Target, ferrous iron transport protein A from unclassified Gammaproteobacteria: MDQALNLNHPETGFHGLISHIGGGKALQKKLMSLGLRKGQEILVLHQRHGGVVVSSNGSRVALGSSIAANVFLRPTPAQDTDTLT

Starting nanobody, numbered sequentially along the chain: QVQLVESGGGLVQAGGSLRLSCAASGIISRIKFIGWYRQAPGKERELVAGIVIEDDYTYYADSVKGRFTISRDNAKNTVYLQMNSLKPEDTAVYYCAAVVFGGSFRDYWGQGTQVTVSS

This is the structural model for those sequences.
């Protein structure tokens, strides 16, 4: 059972919403300048030991693993799409 | 709108090989990622291999590294999964899936193709 999902956990191909950003105001401001803020949808492109690359609104952002640990995710709100249609 | 059609599944002896194909059609310019997933009876679907369209970055699950290879043929809009040194544990339905961006990210899935590896 996963209690919190941050950007280091999902596999390549996962997409979801940023639920919140941890850490201090300076980190939050820095990530916002890169297009990463609460409510932003992201797609995980690369998942590596030392960090992650995501797509946010068409832009690629590379984050080290310590920073990525502060970017928390939730699933995209449910849609009427399923795997059989 | 993207449609995916898998092919190439079948029955093969342990140690054998199969090549799966995933043909994409529709608004394919919006595809960001194509992955092969598999689901065995009683198990959760798992990502086996994937390719990021922008830069051809490839991902492989630890259980298939060194045995499976994902590749693209852009002229045919087709992604392949070459599966070598197959094991009974690889038996599953294999699904191709695409992540598409058109204001938001959406998933599109193929119908699946059965791979059965006999010992």
């Amino acid at each position: 059972m996963d209690q919190a999902l941050n950007l280091n956990h999902p596999e390549t191909g996962f997409h979801g919403l940023i639920s919140h950003i941890g850490g201090g105001k300076a980190l939050q401001k820095k990530l916002m300048s890169l297009g990463l803020r609460k409510g932003q949808e992201i797609l995980v492109l690369h998942q590596r030991h030392g960090g992650v690359v995501v797509s946010s609104n068409g832009s690629r952002v590379a984050l080290g693993s310590s920073i990525a640990a502060n970017v928390f995710l939730r699933p995209t709100p449910a849609q009427d799409t399923d795997t059989l249609t | 709108q993207v449609q995916l059609v898998e092919s190439g599944g079948g029955l093969v002896q342990a140690g054998g090989s199969l090549r799966l194909s995933c043909a994409a059609s529709g608004i394919i310019s919006r595809i960001k990622f194509i992955g092969w997933y598999r689901q065995a009876p009683g198990k959760e679907r798992e990502l086996v291999a994937g390719i990021v369209i922008e830069d051809d970055y490839t991902y492989y699950a630890d259980s298939v590294k060194g045995r499976f290879t994902i590749s693209r043929d852009n002229a045919k809009n087709t992604v392949y999964l070459q599966m070598n040194s197959l094991k009974p544990e690889d038996t599953a339905v294999y699904y191709c899936a695409a992540v598409v961006f058109g204001g938001s990210f959406r998933d599109y899935w193929g119908q699946g193709t059965q791979v059965t590896v006999s010992s």

The site lay on the target strands bearing H15, E41 to H46 and R60, and on the loop bearing E11 and T12. The binder's CDR3 covered target H15 and E41 to L43, CDR2 met L45, H46, R60 and T12, and CDR1 touched T12, G13 and L43. All structures, and every gain, loss or tie described here, were computed rather than measured.

## Step 1

Y57->L + F105->S + D107->I seemed, in the prediction, to diminish affinity greatly. Binder Y57 in CDR2 had rested against target H46. In CDR3, F105 had covered target H15 and E41 to L43, and D107 had hydrogen-bonded to H15. The variant lacked both rings and that hydrogen-bonding group, and could not be placed reliably, so it was discarded.

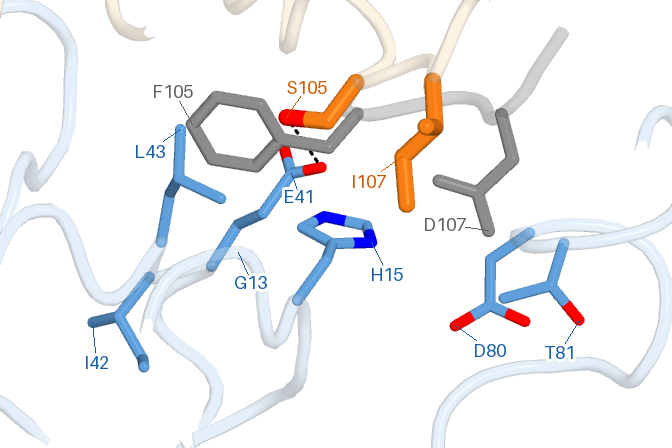
F105->S and D107->I near target H15 and E41 to L43, with old side chains gray, new ones orange and target residues blue. Only one of the repeated predictions is pictured each time, with dashes for its possible hydrogen bonds; only those that persist from model to model count as bonds in the text.

## Step 2

F105->Y gave what was predicted to be a better binder than the best design so far. Tyrosine kept the ring contacts and the backbone hydrogen bond to target E41. It also hydrogen-bonded to the side chain of target S55 and the backbone of S55 and G58, presumably through its added hydroxyl. The pose shifted, bringing binder K32 and F101 to G58 as well. The substitution was kept.

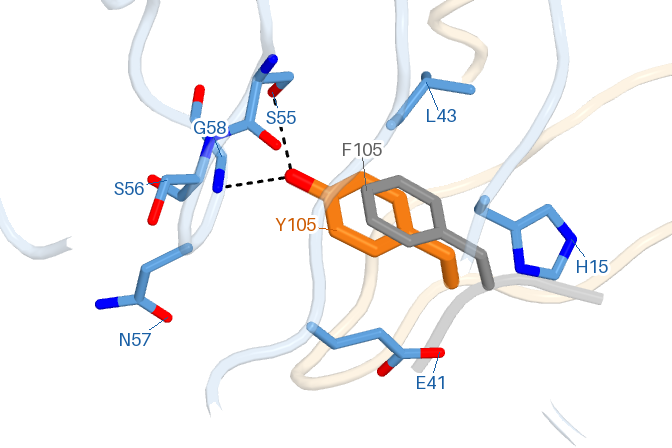
F105->Y with target H15, E41, L43, S55 and G58.

## Step 3

F33->W + Y57->W + F101->L was evaluated for binding, and the computed call was strongly unfavorable. Binder F33 in CDR1 had lain against target T12 and G13, Y57 against H46, and F101 in CDR3 against N57 and G58. No dependable complex emerged to show whether the larger rings or the lost one mattered, and the set was dropped.

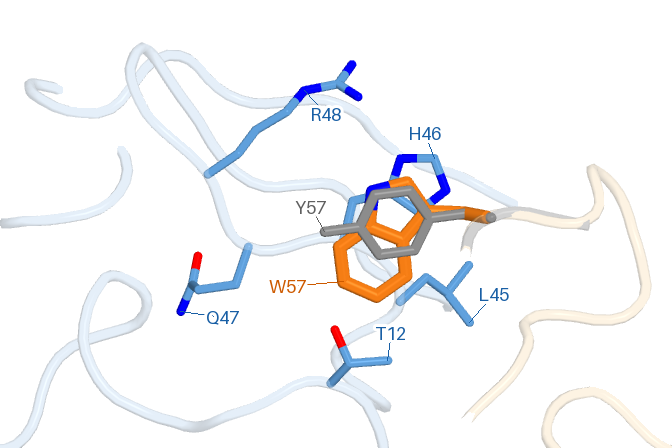
Y57->W, laid onto the earlier pose, beside target T12 and L45 to R48.

## Step 4

For F33->W + Y59->W + S104->R, the model indicated improved binding. Binder W33 still covered target T12 and G13 and added a hydrogen bond to T12, which an indole NH can donate and phenylalanine cannot. W59 in CDR2 stayed against T12 but lost the tyrosine's hydrogen bond to target E11, while framework L47 regained contact with E11. In CDR3, S104 had only grazed target E41, whereas R104 hydrogen-bonded to target Q79. All three were carried forward, their separate contributions unknown.

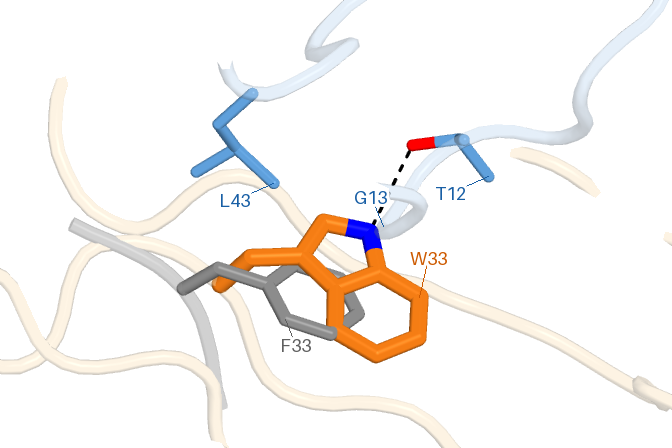
F33->W with target T12, G13 and L43.

## Step 5

Y57->W + Y105->F + D107->T seemed to enhance predicted affinity. Binder W57 gave up the tyrosine's hydrogen bond to the target Q47 backbone but spread across T12, H46, Q47 and R48. F105 lost the hydrogen bonds to target S55 and G58 while keeping its ring contacts and its backbone bond to E41. The uncharged T107 still hydrogen-bonded to target H15. The broader ring at 57 may have offset the lost polar contacts, and the set was kept.

Both tryptophans from step 3 had now been accepted, which cast suspicion on F101->L, although the surrounding sequence had changed too.

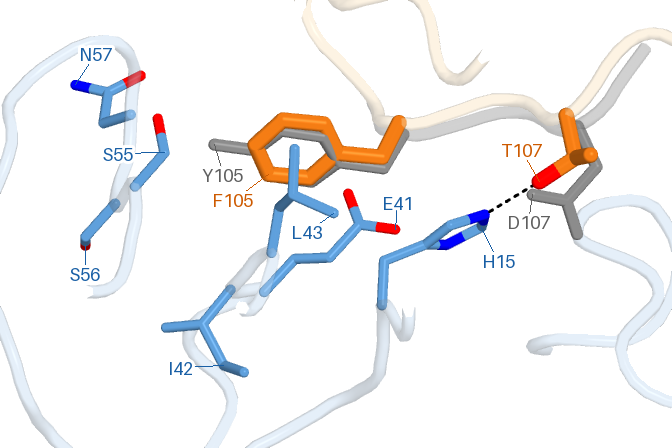
Y105->F and D107->T with target H15, E41 to L43 and S55.

## Step 6

R104->S was predicted to be on par with the best design so far. By now binder R104 only brushed target E41, and serine did the same, suggesting that the earlier bond to Q79 was dispensable. Arginine stayed.

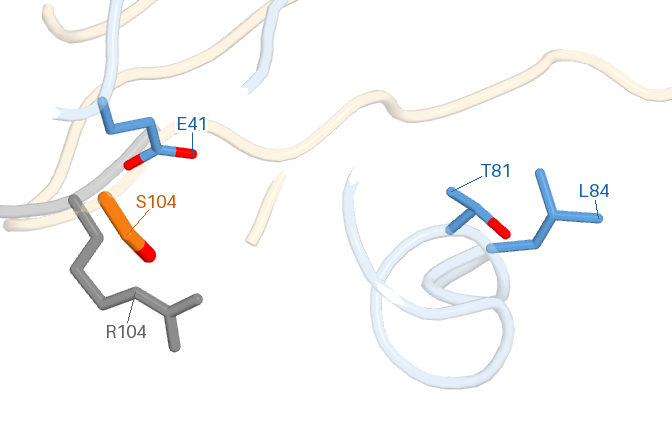
R104->S near target E41, T81 and L84.

## Step 7

For V99->T + R104->H + T107->L, the computed verdict was strongly unfavorable. Binder V99 in CDR3 had sat against target H15 and L43, and threonine put a hydroxyl into that partly nonpolar contact. Leucine could not replace T107's hydrogen bond to H15, while R104 had little contact to lose. These were only possible causes, since the variant had no trustworthy pose. It was set aside.

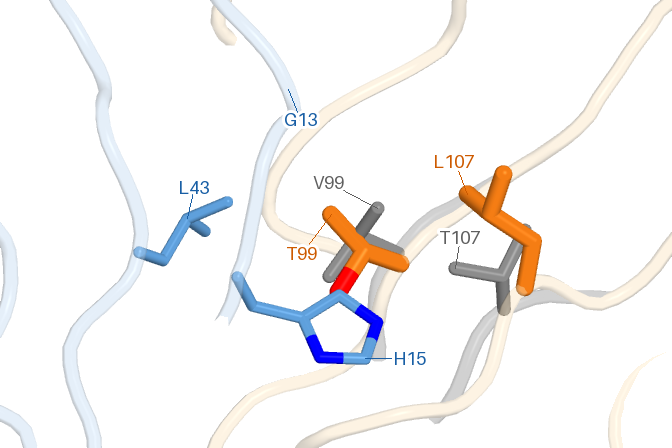
T107->L and V99->T, laid onto the earlier pose, by target G13, H15 and L43.

## Step 8

The model's result for R104->Q was severely impaired binding. Glutamine made no lasting contact with the target, the pose moved, and binder W57 came away from target R48. Arginine's faint contact with E41 did not explain so large an effect, especially as serine had been tolerated. R104 was retained.

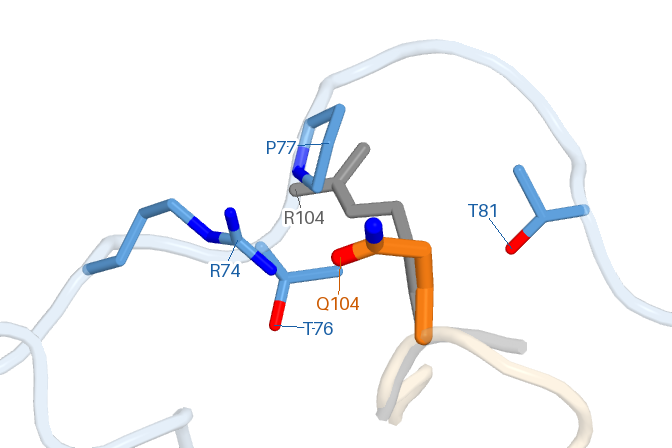
R104->Q, with the old binder laid onto the new pose, near target R74, T76, P77 and T81.

## Step 9

V52->I + W57->A + W59->V appeared to cut predicted affinity sharply. These CDR2 substitutions enlarged the residue touching target L45 and removed the indoles covering target T12 and H46 to R48. Losing so much aromatic surface was a plausible cause, though the placement was too uncertain to confirm it. None was kept.

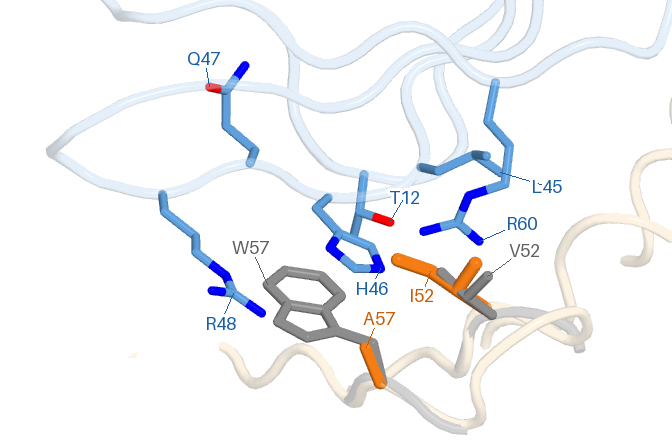
W57->A and V52->I, laid onto the earlier pose, with target T12 and L45 to R48.

## Step 10

F105->E was expected to make a far poorer binder than the best design so far. Binder F105 had covered target H15, E41 to L43 and S55, and with glutamate no convincing complex formed. A carboxylate probably suited neither the nonpolar surface of I42 and L43 nor the like charge of E41. Phenylalanine remained.

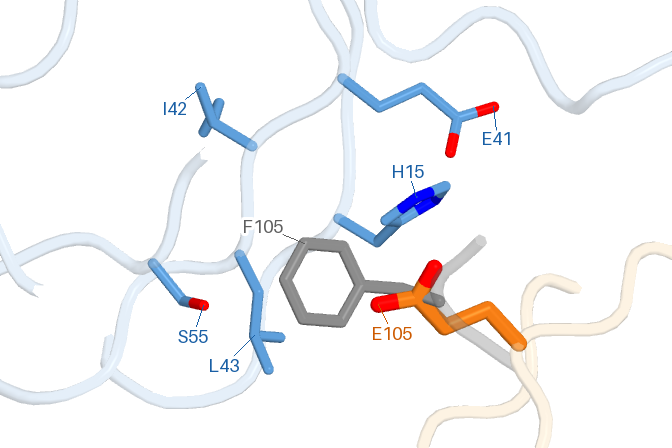
F105->E with target H15, E41 to L43 and S55.

## Step 11

V52->Y + D55->S + R106->K was assessed, and the predicted effect was strongly unfavorable. Tyrosine added bulk where binder V52 met target L45. Serine removed the charge of D55 in CDR2, which had formed a salt bridge with target R60 and a hydrogen bond to H46. R106 in CDR3 had only skimmed target H15 and T81. The variant could not be positioned with any certainty and was dropped.

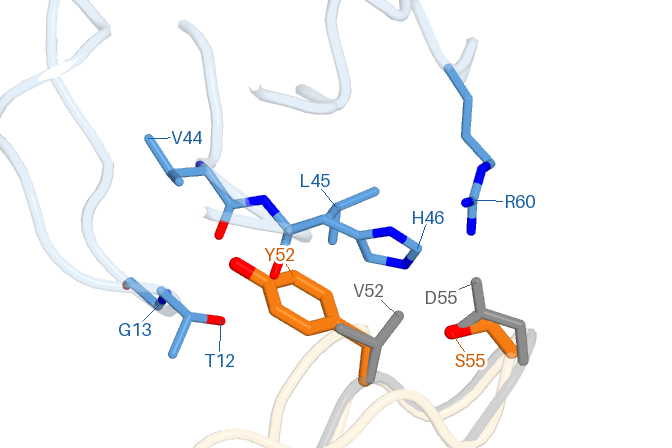
V52->Y and D55->S, laid onto the earlier pose, near target L45, H46 and R60.

## Step 12

Modelling K32->G + W57->F + W59->I gave greatly impaired binding. Glycine removed the CDR1 side chain that had leaned on target L43, and the other substitutions shrank the cover over target T12 and H46 to R48. Each could have cost contact area, but no reliable structure was obtained, and the set was discarded.

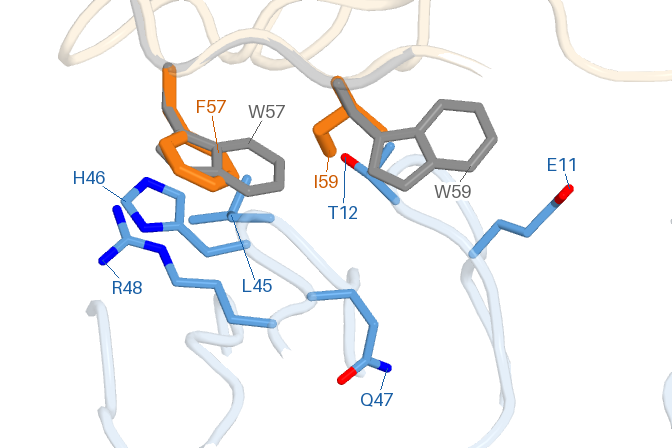
W57->F and W59->I, laid onto the earlier pose, by target E11, T12 and H46 to R48.

## Step 13

V52->Y alone seemed to lower predicted affinity drastically. Binder V52 had fitted against target L45, and the tyrosine variant found no credible pose, perhaps because the ring was too large for the space. This substitution was therefore enough to account for step 11, leaving the effect of D55->S unresolved. Valine stayed.

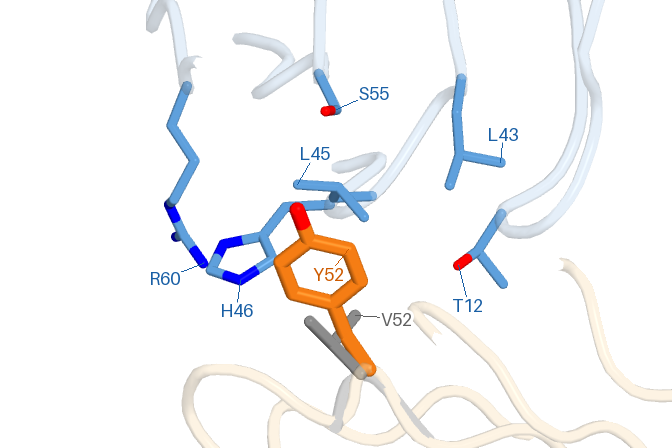
V52->Y, laid onto the earlier pose, among target L43, L45, H46 and R60.

## Step 14

W33->R + V52->R + R104->Q was predicted to bind far less well than the best design so far. Long, charged side chains replaced the binder's indole over target T12 and G13 and its valine against L45, not far from the positive target R60. The pose was unreliable, and R104->Q had already been damaging alone, so neither new arginine could be judged separately. Nothing was carried forward.

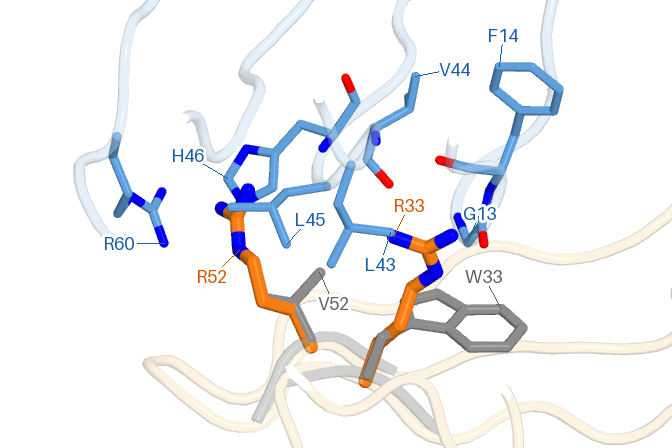
W33->R and V52->R, laid onto the earlier pose, near target G13, L43, L45 and R60.

## Step 15

The computed call on W33->F + G102->R + R104->S was strongly unfavorable. Binder F33 still lay over target T12 and G13 but lacked the hydrogen bond to T12. Position 102 in CDR3 made no persistent contact as either residue, and S104, neutral in step 6, again grazed target E41. The lost bond may have mattered, or arginine may have disturbed a loop shape that needed glycine. The set was dropped.

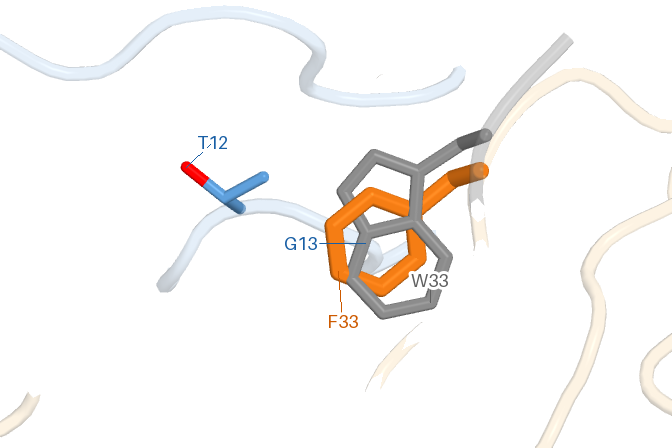
W33->F over target T12 and G13.

## Step 16

For E54->Q, the model pointed to severely impaired binding. Binder E54 in CDR2 had formed a salt bridge with target R60. Glutamine is similar in size but uncharged, and the complex could no longer be modelled convincingly, suggesting that the charge itself was needed. Glutamate was retained.

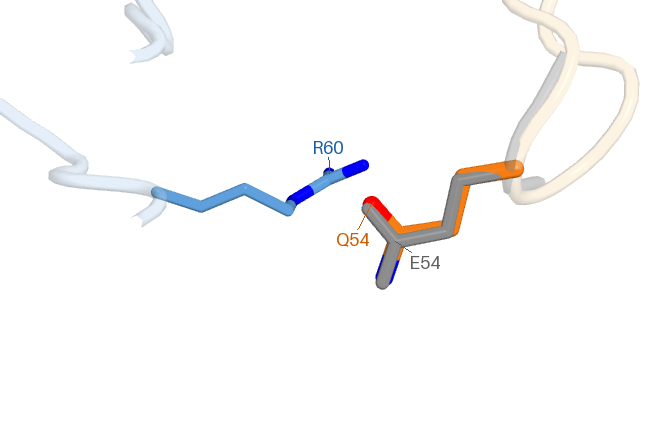
E54->Q, laid onto the earlier pose, facing target R60.

## What the predictions favored

The best design overall came from step 5 and differed from the start by F33->W + Y57->W + Y59->W + S104->R + D107->T. Its interface was modelled with confidence, and it was predicted to bind far better than the starting nanobody.

Final sequence: QVQLVESGGGLVQAGGSLRLSCAASGIISRIKWIGWYRQAPGKERELVAGIVIEDDWTWYADSVKGRFTISRDNAKNTVYLQMNSLKPEDTAVYYCAAVVFGGRFRTYWGQGTQVTVSS

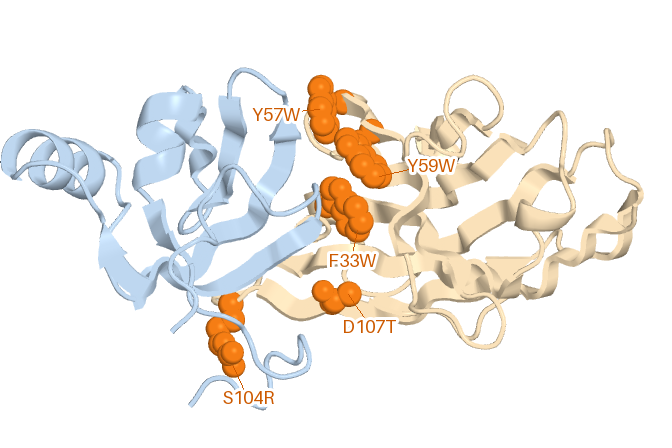
The whole final complex, with the target pale blue, the binder pale orange and side chains that differ from the start as orange spheres.

The clearest preferences came from single substitutions. The predictions favored an aromatic residue, phenylalanine or tyrosine, at binder position 105 over target H15 and E41 to L43. They also favored a compact valine at 52 against target L45 and a negative charge at 54 facing target R60, which D55 paired with as well.

Grouped substitutions gave less direct support for tryptophans at binder 33, 57 and 59 around target T12 and H46 to R48, and for a small hydrogen-bonding residue at 107 beside target H15. Binder K32 and V99 against target L43, and F101 against N57 and G58, completed the main contacts but were never changed alone.

The changes to avoid were an acid at 105, a bulky ring at 52 and loss of the charge at 54, with smaller side chains at 57 and 59 also suspect. Position 104 accepted arginine or serine but not glutamine, so even a residue with little target contact was not free to vary.